An arginine in the N-terminal loop of the target, archaeal methyltransferase-like protein 5, offers a binder both a positive charge and a backbone to hydrogen-bond with. Nearby lies a partly hydrophobic helical surface. Every structure and binding outcome here is predicted rather than measured.

Target sequence: MIMRLRHLAMRLSQLLTIQNAKPKLEQYPTEGQLAARWLGLLAMDDSLIGANVVDLGAGAGVLGLGCAYLGAKSVTLIEADPESVAIAEENAIRVRSETNCEIAVICEKIQGRLPEGIKVDVIIMNPPWGFQTKGADRPIIEAAFASSAKVIHLLHSKKATHIEGMANAANWQAEKEFSCIFSLPPSMQHHKKKSSTTRCQVWKITPKR

Starting minibinder: SVEEKLREILEFLESQEDGLIDYQKNGEILSGMTKEEIEKVAKILAKLFPNDQDIKNEVFLMDHYASKL

A model of the two together, with the target as the first chain:
Amino acid sequence: MIMRLRHLAMRLSQLLTIQNAKPKLEQYPTEGQLAARWLGLLAMDDSLIGANVVDLGAGAGVLGLGCAYLGAKSVTLIEADPESVAIAEENAIRVRSETNCEIAVICEKIQGRLPEGIKVDVIIMNPPWGFQTKGADRPIIEAAFASSAKVIHLLHSKKATHIEGMANAANWQAEKEFSCIFSLPPSMQHHKKKSSTTRCQVWKITPKR
Amino acid sequence: SVEEKLREILEFLESQEDGLIDYQKNGEILSGMTKEEIEKVAKILAKLFPNDQDIKNEVFLMDHYASKL
């Protein structure tokens, strides 16, 4: 018996709210519901209970910490940005007190491979999508493909066209699971008919064989 | 029948402890249904309980499961 998705979404939203004194907190309440629904699919597939999970490009740790709430054995949050790592560490303190999950936070820029010594069954990731730095996602996705993970769960822009090609080249099979519309909070600067939404695609990626 | 499967899902959801759910059991129930049964039951649940967040989440899981069959 594990937390219902409604409660999970609330817990994940509270983590983001507690850590952010800036308008950016409004961006995460919708992400908390998306995270809860996505992780609910993983929990129903029995891929999280007892699993060693790695969250690549973890940010504040919402995805990996959600896995901890859903019964992961261990969660490793890997994030390159020290400010985000500080937030993830603070969130991890709370989640450690509420779960039996072993939680580690690593501040590292991923360049094609995971840090040594990390046990991994499942990778979950929402990497930078490359809007500011073209190809910023590629070294991180390559590290996932080079790992011993049994499955990779990837959230990316719906506009991304390179996921299947990269997976095939690395002997992985990428499959689209679902897409969603991610709404930006009203506090964002929408002084013109700028889109207040972003479309994303969830991928399930498994080794061939 | 669709009616029997609807009762099974509702009884499952009602039988769970408050705030908790057995996701593995949820998947087992869906595995005993055809794609058509899942789709029909999900539509009925959405119509009967449009404002119940737990039901809305269940419908999401069911719709995804059916899409993979």
């Amino acid at each position: 018996m594990i937390m219902r998705l409604r409660h999970l979404a609330m817990r994940l939203s509270q983590l983001l709210t507690i850590q952010n004194a800036k308008p950016k907190l409004e961006q995460y309440p919708t992400e908390g519901q998306l995270a809860a629904r996505w992780l609910g699919l993983l929990a129903m597939d029995d891929s999280l209970i007892g699993a060693n999970v790695v969250d690549l490009g973890a940010g504040a740790g919402v995805l990996g910490l959600g896995c901890a709430y859903l019964g992961a054995k261990s969660v490793t949050l890997i994030e390159a940005d020290p400010e985000s790592v500080a937030i993830a560490e603070e969130n991890a303190i709370r989640v450690r007190s509420e779960t039996n999950c072993e939680i580690a936070v690593i501040c590292e820029k991923i360049q094609g491979r995971l840090p040594e010594g990390i046990k991994v069954d499942v990778i979950i990731m929402n990497p930078p999508w490359g809007f500011q730095t073209k190809g910023a996602d590629r070294p991180i996705i390559e590290a996932a493909f080079a790992s011993s993970a049994k499955v990779i769960h990837l959230l990316h822009s719906k506009k991304a066209t390179h996921i299947e090609g990269m997976a095939n080249a690395a002997n992985w099979q990428a499959e689209k699971e679902f897409s969603c519309i991610f709404s930006l909070p009203p506090s964002m600067q929408h002084h013109k008919k700028k889109s207040s939404t972003t479309r994303c695609q969830v991928w399930k990626i498994t080794p061939k064989r | 029948s669709v009616e029997e499967k609807l009762r099974e899902i509702l009884e499952f959801l009602e039988s769970q402890e408050d705030g908790l759910i057995d996701y593995q059991k949820n998947g087992e129930i869906l595995s005993g249904m055809t794609k058509e049964e899942i789709e029909k039951v999900a539509k009925i649940l959405a119509k009967l309980f449009p404002n119940d967040q737990d039901i809305k989440n269940e419908v999401f899981l069911m719709d995804h499961y059916a899409s993979k069959l």

Each mutant is made from and compared with the parent sequence, the best binder so far. All mutations are in the binder.

## Mutant 1

Problem: What happens to predicted binding if we go with Y23W, K56R and Y65F?

Solution: It weakens. In helix 2, W23 keeps the tyrosine's hydrogen bond to the backbone of target M3 but loses that to L5. In helix 4, R56 brings positive charge near target R37, and F65 nearly lets go of target M44. Any of these could contribute.

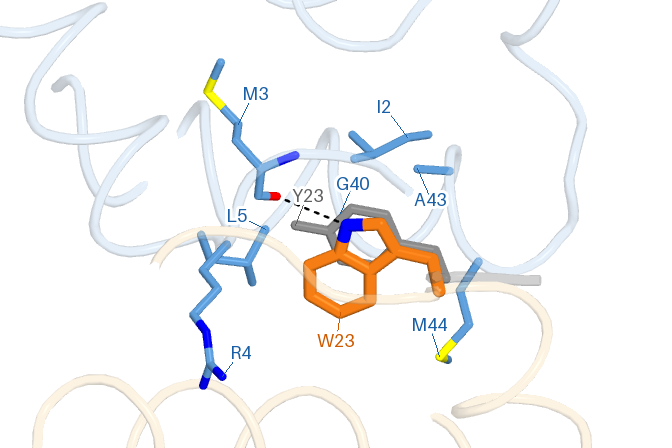
Y23W near target M3, L5 and A43, with the old side chain gray, the new one orange and target residues blue. Each close-up shows one of several predicted models, with close polar atoms joined by dashes; the text counts only contacts that most of the models share.

## Mutant 2

Problem: In which direction does F60W push predicted binding?

Solution: Upward. Like phenylalanine, this helix 4 tryptophan lies against target R37, L41 and F178, and its larger ring probably covers them better. F60W joins the parent sequence.

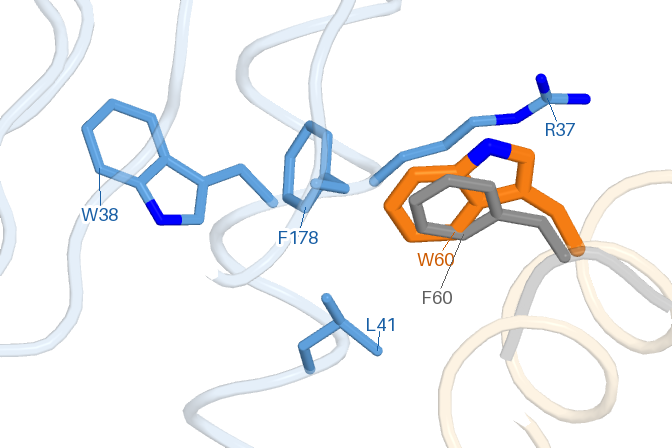
F60W with target R37, L41 and F178.

## Mutant 3

Problem: Does Y23Q strengthen or weaken the modelled complex?

Solution: It weakens it greatly, leaving no reliable placement for the binder. Y23 touches target I2, L5, A43 and M44 and hydrogen-bonds to the backbone of M3 and L5. Glutamine probably cannot replace that combination of ring and hydroxyl.

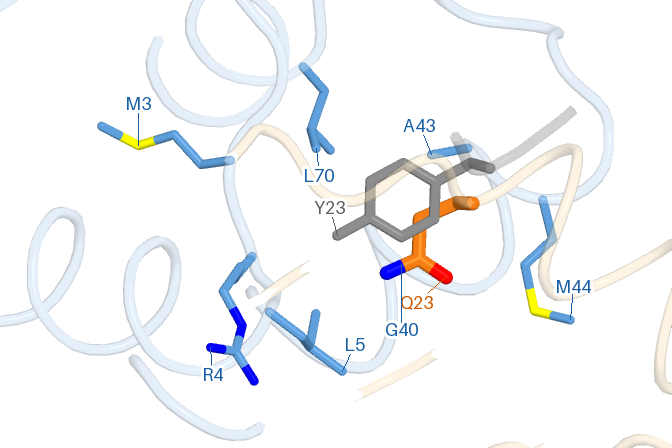
Y23Q with target M3, L5, A43 and M44.

## Mutant 4

Problem: What does L61F do to predicted binding?

Solution: Binding falls sharply, and the binder's position becomes uncertain. L61, in helix 4, nestles among target L5, L41 and M44, where a rigid ring may fit poorly.

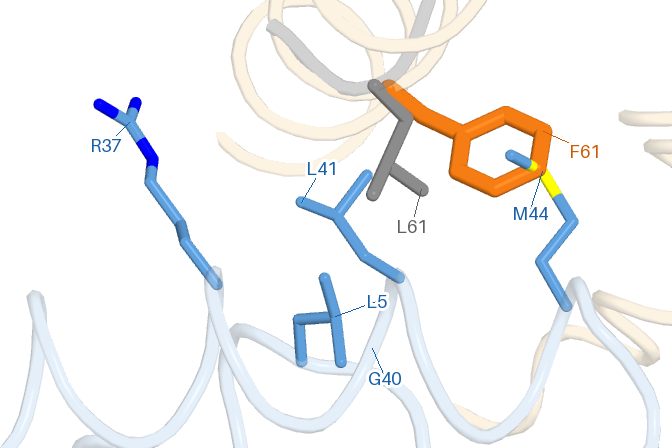
L61F overlaid on the parent's pose, with target L5, L41 and M44.

## Mutant 5

Problem: Which way do I21M, Y23Q and Q24R move predicted binding?

Solution: Far downward. Loop residue 21 loses its backbone hydrogen bond to target I2, and residue 23 its bonds to target M3 and L5. In helix 2, R24 touches target D45 and I49 but gives up glutamine's hydrogen bond to D46. Y23Q, damaging alone, is the likeliest cause.

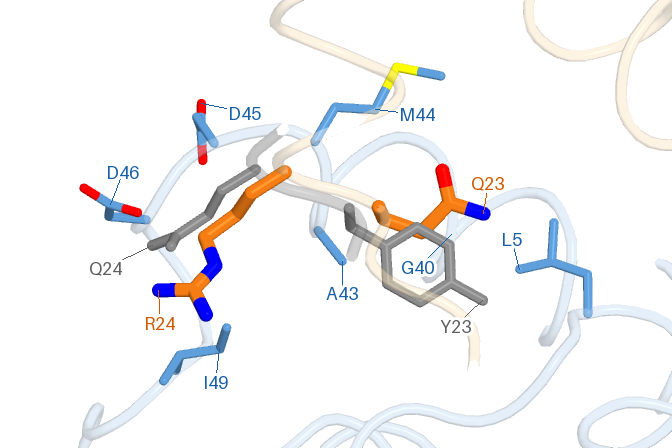
Y23Q and Q24R with target L5, M44, D45, D46 and I49.

## Mutant 6

Problem: Do Q16Y, D54W and H64D strengthen or weaken the modelled complex?

Solution: They weaken it severely, and no dependable arrangement emerges. The parent's loop residue Q16 touches target M1. In helix 4, D54 forms salt bridges with target R4 and R6, which tryptophan cannot, while H64 hydrogen-bonds to target E177, which could repel aspartate. Their effects cannot be separated.

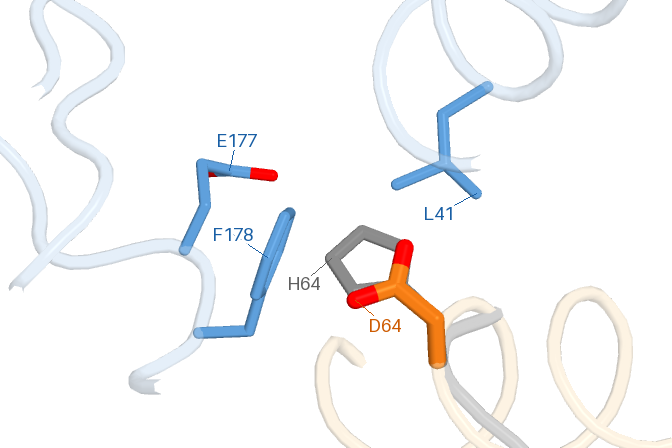
H64D overlaid on the parent's pose, with target L41, E177 and F178.

## Mutant 7

Problem: What happens to predicted binding with L20M, I21V and K68E?

Solution: It gets much weaker, with no trustworthy docking. The parent's L20 and I21 hold the target's N-terminal loop through side-chain and backbone contacts. K68, in helix 4, pairs with target E177, so charge reversal is a plausible but unproven cause.

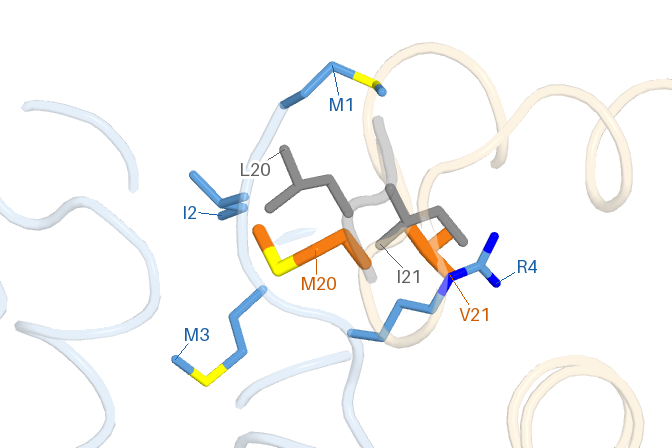
L20M and I21V overlaid on the parent's pose, with target M1 to R4.

## Mutant 8

Problem: In which direction does Q53E push predicted binding?

Solution: Downward. Both side chains at this helix 4 position rest against target R6, and the added charge yields no salt bridge. Binder Q24 loses touch with target I49, but the contacts do not really explain the decline.

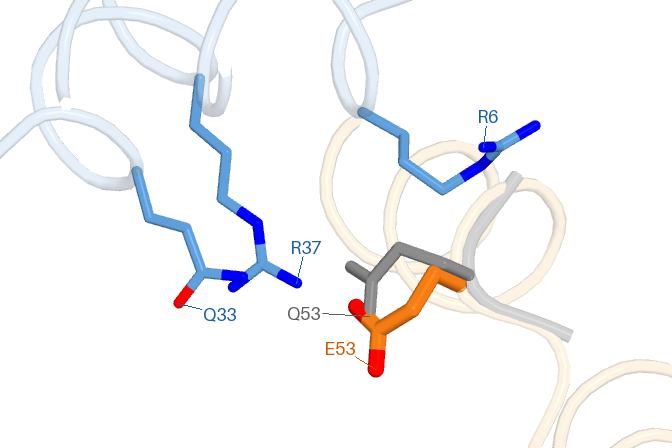
Q53E with target R6, Q33 and R37.

## Mutant 9

Problem: Do L13N, Q53S and D54P strengthen or weaken the modelled complex?

Solution: They weaken it greatly, leaving its geometry unresolved. L13, in helix 1, only grazes target R4, and serine shortens the side chain facing target R6. Proline removes the acid that pairs with both arginines and may distort helix 4, though nothing isolates its effect.

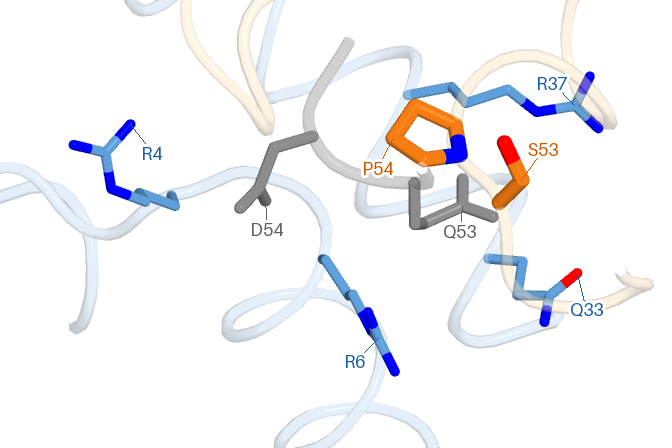
Q53S and D54P overlaid on the parent's pose, with target R4 and R6.

## Mutant 10

Problem: What happens to predicted binding if we go with I21M, N26L and Q53E?

Solution: It improves. M21 keeps its backbone bond to target I2 and contact with R4, and E53 stays beside target R6. In helix 2, L26 gives target M44 a hydrophobic partner in place of a polar amide. Binder Y23 and D54 gain packing against target R4, and binder E58 forms a salt bridge with it, although Y23 loses its bond to target M3. No single mutation earns the credit, and all three join the parent sequence.

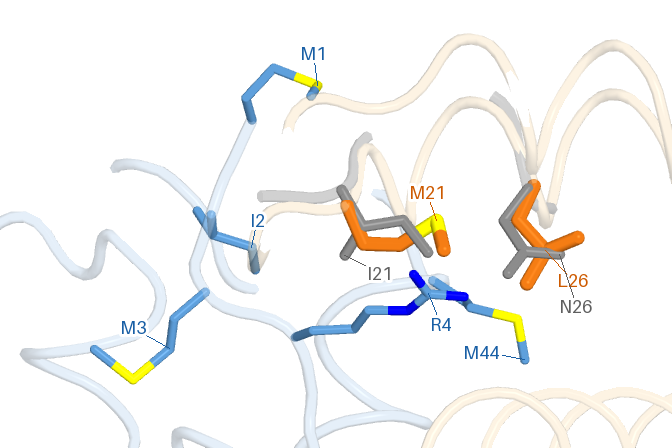
I21M and N26L with target I2, R4 and M44.

## Mutant 11

Problem: Which way does L61F push predicted binding in this parent?

Solution: Steeply downward. F61 meets target L5, G40, L41 and M44, as leucine does, but binder L26 leaves target M44 and binder H64 loses its hydrogen bond to target E177. The ring may be wedging its neighbours away.

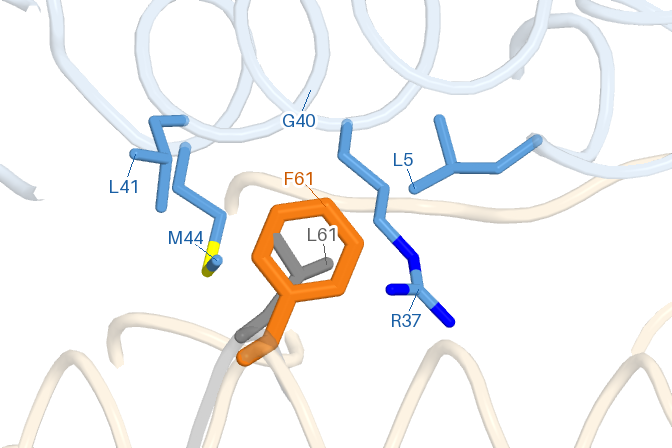
L61F with target L5, G40, L41 and M44.

## Mutant 12

Problem: Does Y23Q strengthen or weaken this parent's modelled complex?

Solution: It weakens it. Q23 hydrogen-bonds to the backbone of target G40 instead of L5 and loses contact with R4 and L5. Binder E58's salt bridge also disappears. Tyrosine seems better at linking the target's loop and helix.

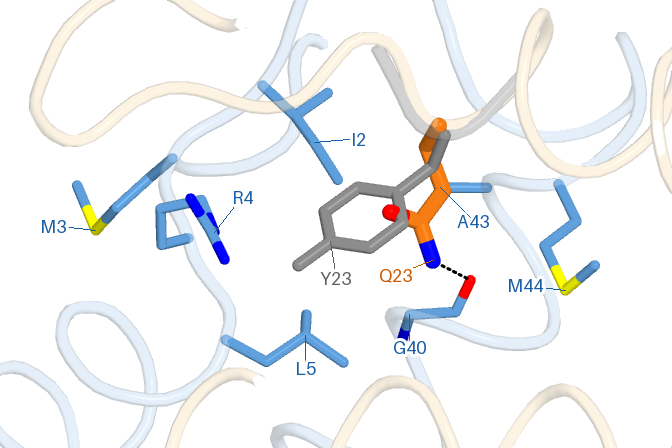
Y23Q with target R4, L5, G40 and A43.

## Mutant 13

Problem: What does M21L do to predicted binding?

Solution: Nothing really. L21 loses contact with target R4 but keeps the backbone bond to I2, which may matter more, while binder Y23 regains its bond to target M3. The parent keeps M21.

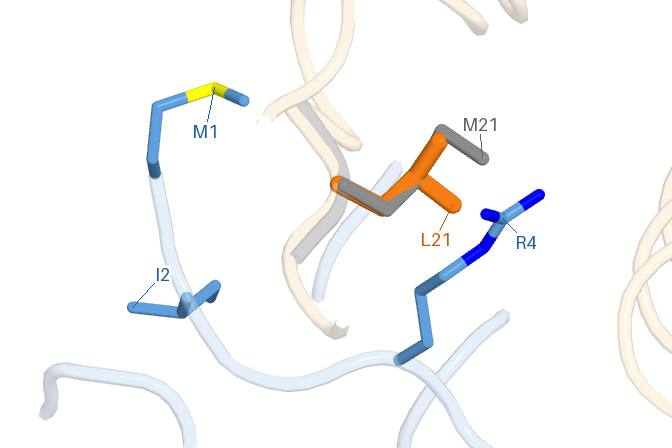
M21L with target M1, I2 and R4.

## Mutant 14

Problem: In which direction does Y23A push predicted binding?

Solution: Far downward, with no convincing bound position. Alanine lacks both the hydroxyl that bonds to target L5 and the ring spanning I2, R4, A43 and M44, probably leaving a gap.

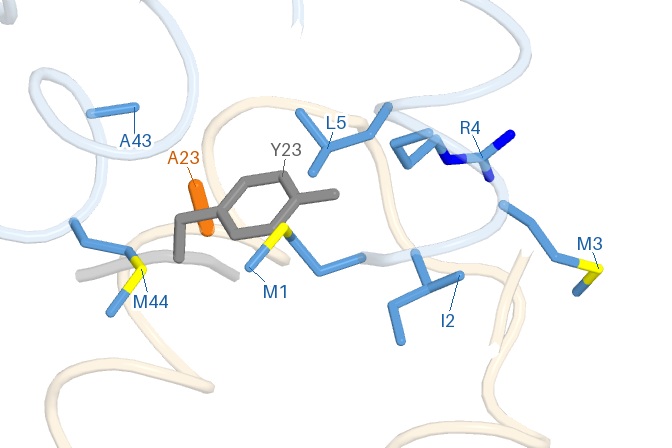
Y23A overlaid on the parent's pose, with target I2, R4, L5, A43 and M44.

## Mutant 15

Problem: Does W60N strengthen or weaken the modelled complex?

Solution: It weakens it greatly. Small, polar N60 makes no lasting contact where tryptophan covers target R37, L41 and F178. Binder N57 also loses its hydrogen bonds to target Q33 and R37, suggesting that the ring steadies this stretch.

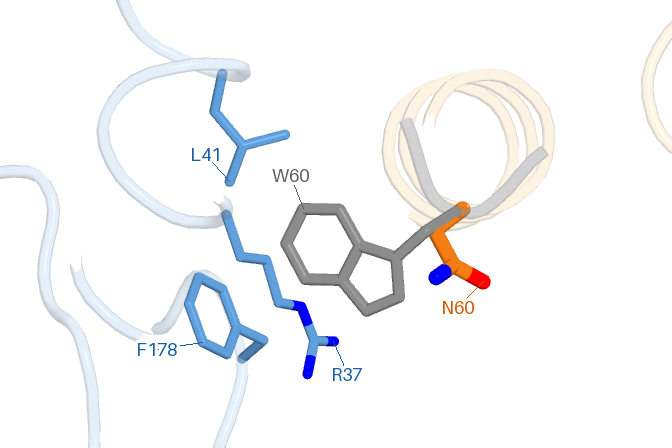
W60N with target R37, L41 and F178.

## Mutant 16

Problem: What happens to predicted binding with L20Y, W60F and L61F?

Solution: It gets much weaker. Y20 reaches beyond target M1 to I2 and M3, and both phenylalanines keep their positions' partners, but binder Y23 loses target A43. Earlier single mutants favor tryptophan at 60 and leucine at 61, so both changes there are suspect.

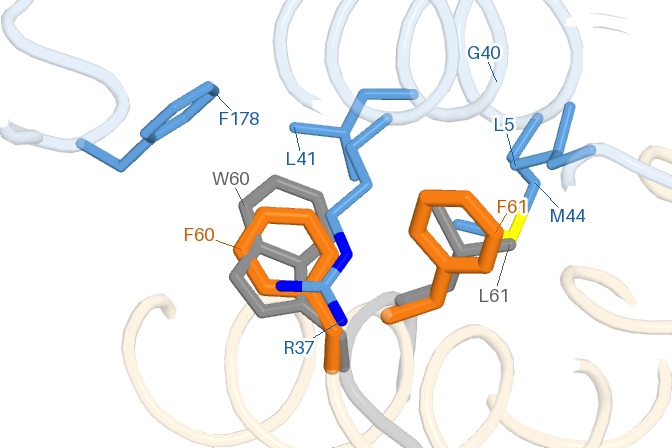
L61F and W60F with target L5, R37, L41, M44 and F178.

## Mutant 17

Problem: Which way does K68R push predicted binding?

Solution: Nowhere; it stays about level. R68 keeps the hydrogen bond to the backbone of target K176 and adds salt bridges with E175 and E177, perhaps too exposed to water to help. The parent keeps K68.

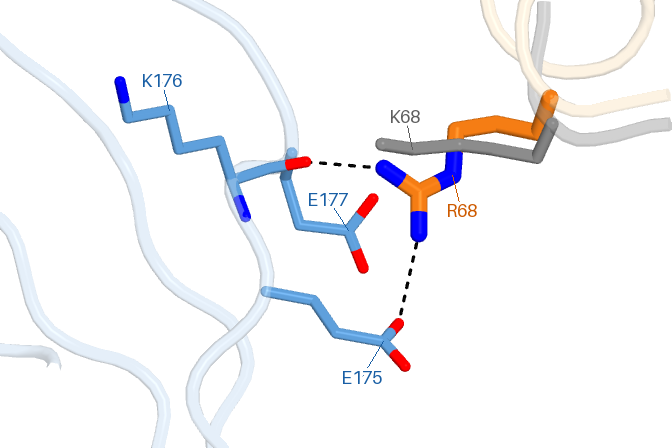
K68R with target E175, K176 and E177.

## Mutant 18

Problem: Do G19D, L20S and Q24R strengthen or weaken the modelled complex?

Solution: They do neither. In the loop, D19 keeps the backbone bond to target R4, and S20 still touches target M1. R24 contacts target D46 without glutamine's hydrogen bond, while binder E17 and D18 gain backbone hydrogen bonds with target R4. Gains and losses may cancel, and the parent stands.

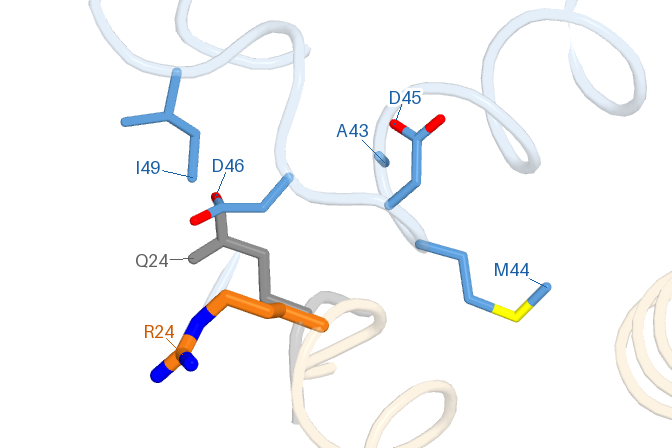
Q24R with target D45, D46 and I49.

## What the target wants

The best design is mutant 10, carrying I21M, N26L, Q53E and F60W. It is predicted to bind far better than the start, with a confidently modelled interface.

Final sequence: SVEEKLREILEFLESQEDGLMDYQKLGEILSGMTKEEIEKVAKILAKLFPNDEDIKNEVWLMDHYASKL

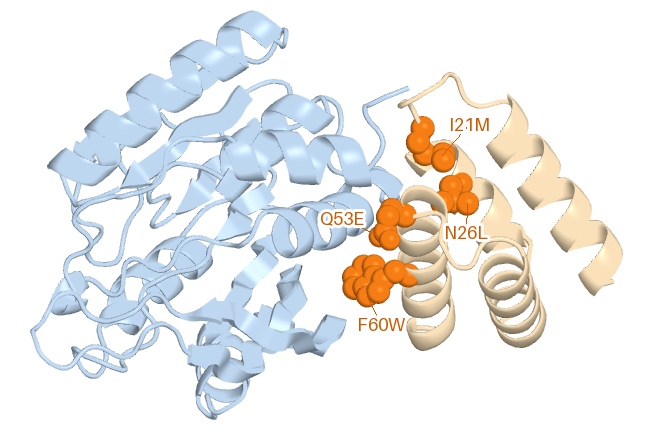
The final complex, with the target pale blue, the binder pale orange and side chains changed from the start as orange spheres.

The predictions favor three anchors: tyrosine at 23, joining the target's N-terminal loop to A43 and M44; a large aromatic at 60, preferably tryptophan, over target R37, L41 and F178; and leucine at 61, among target L5, G40, L41 and M44.

Around them, with less direct evidence, they favor backbone hydrogen bonds from binder 19 and 21 to target R4 and I2, a hydrophobic residue at 26 beside target M44, and acids at 54 and 58 facing target R6 and R4. Near target E177, they suggest histidine at 64 and lysine or arginine at 68.

They disfavor smaller side chains at 23 or 60, phenylalanine at 61 and, more tentatively, like charges facing target R37 or E177.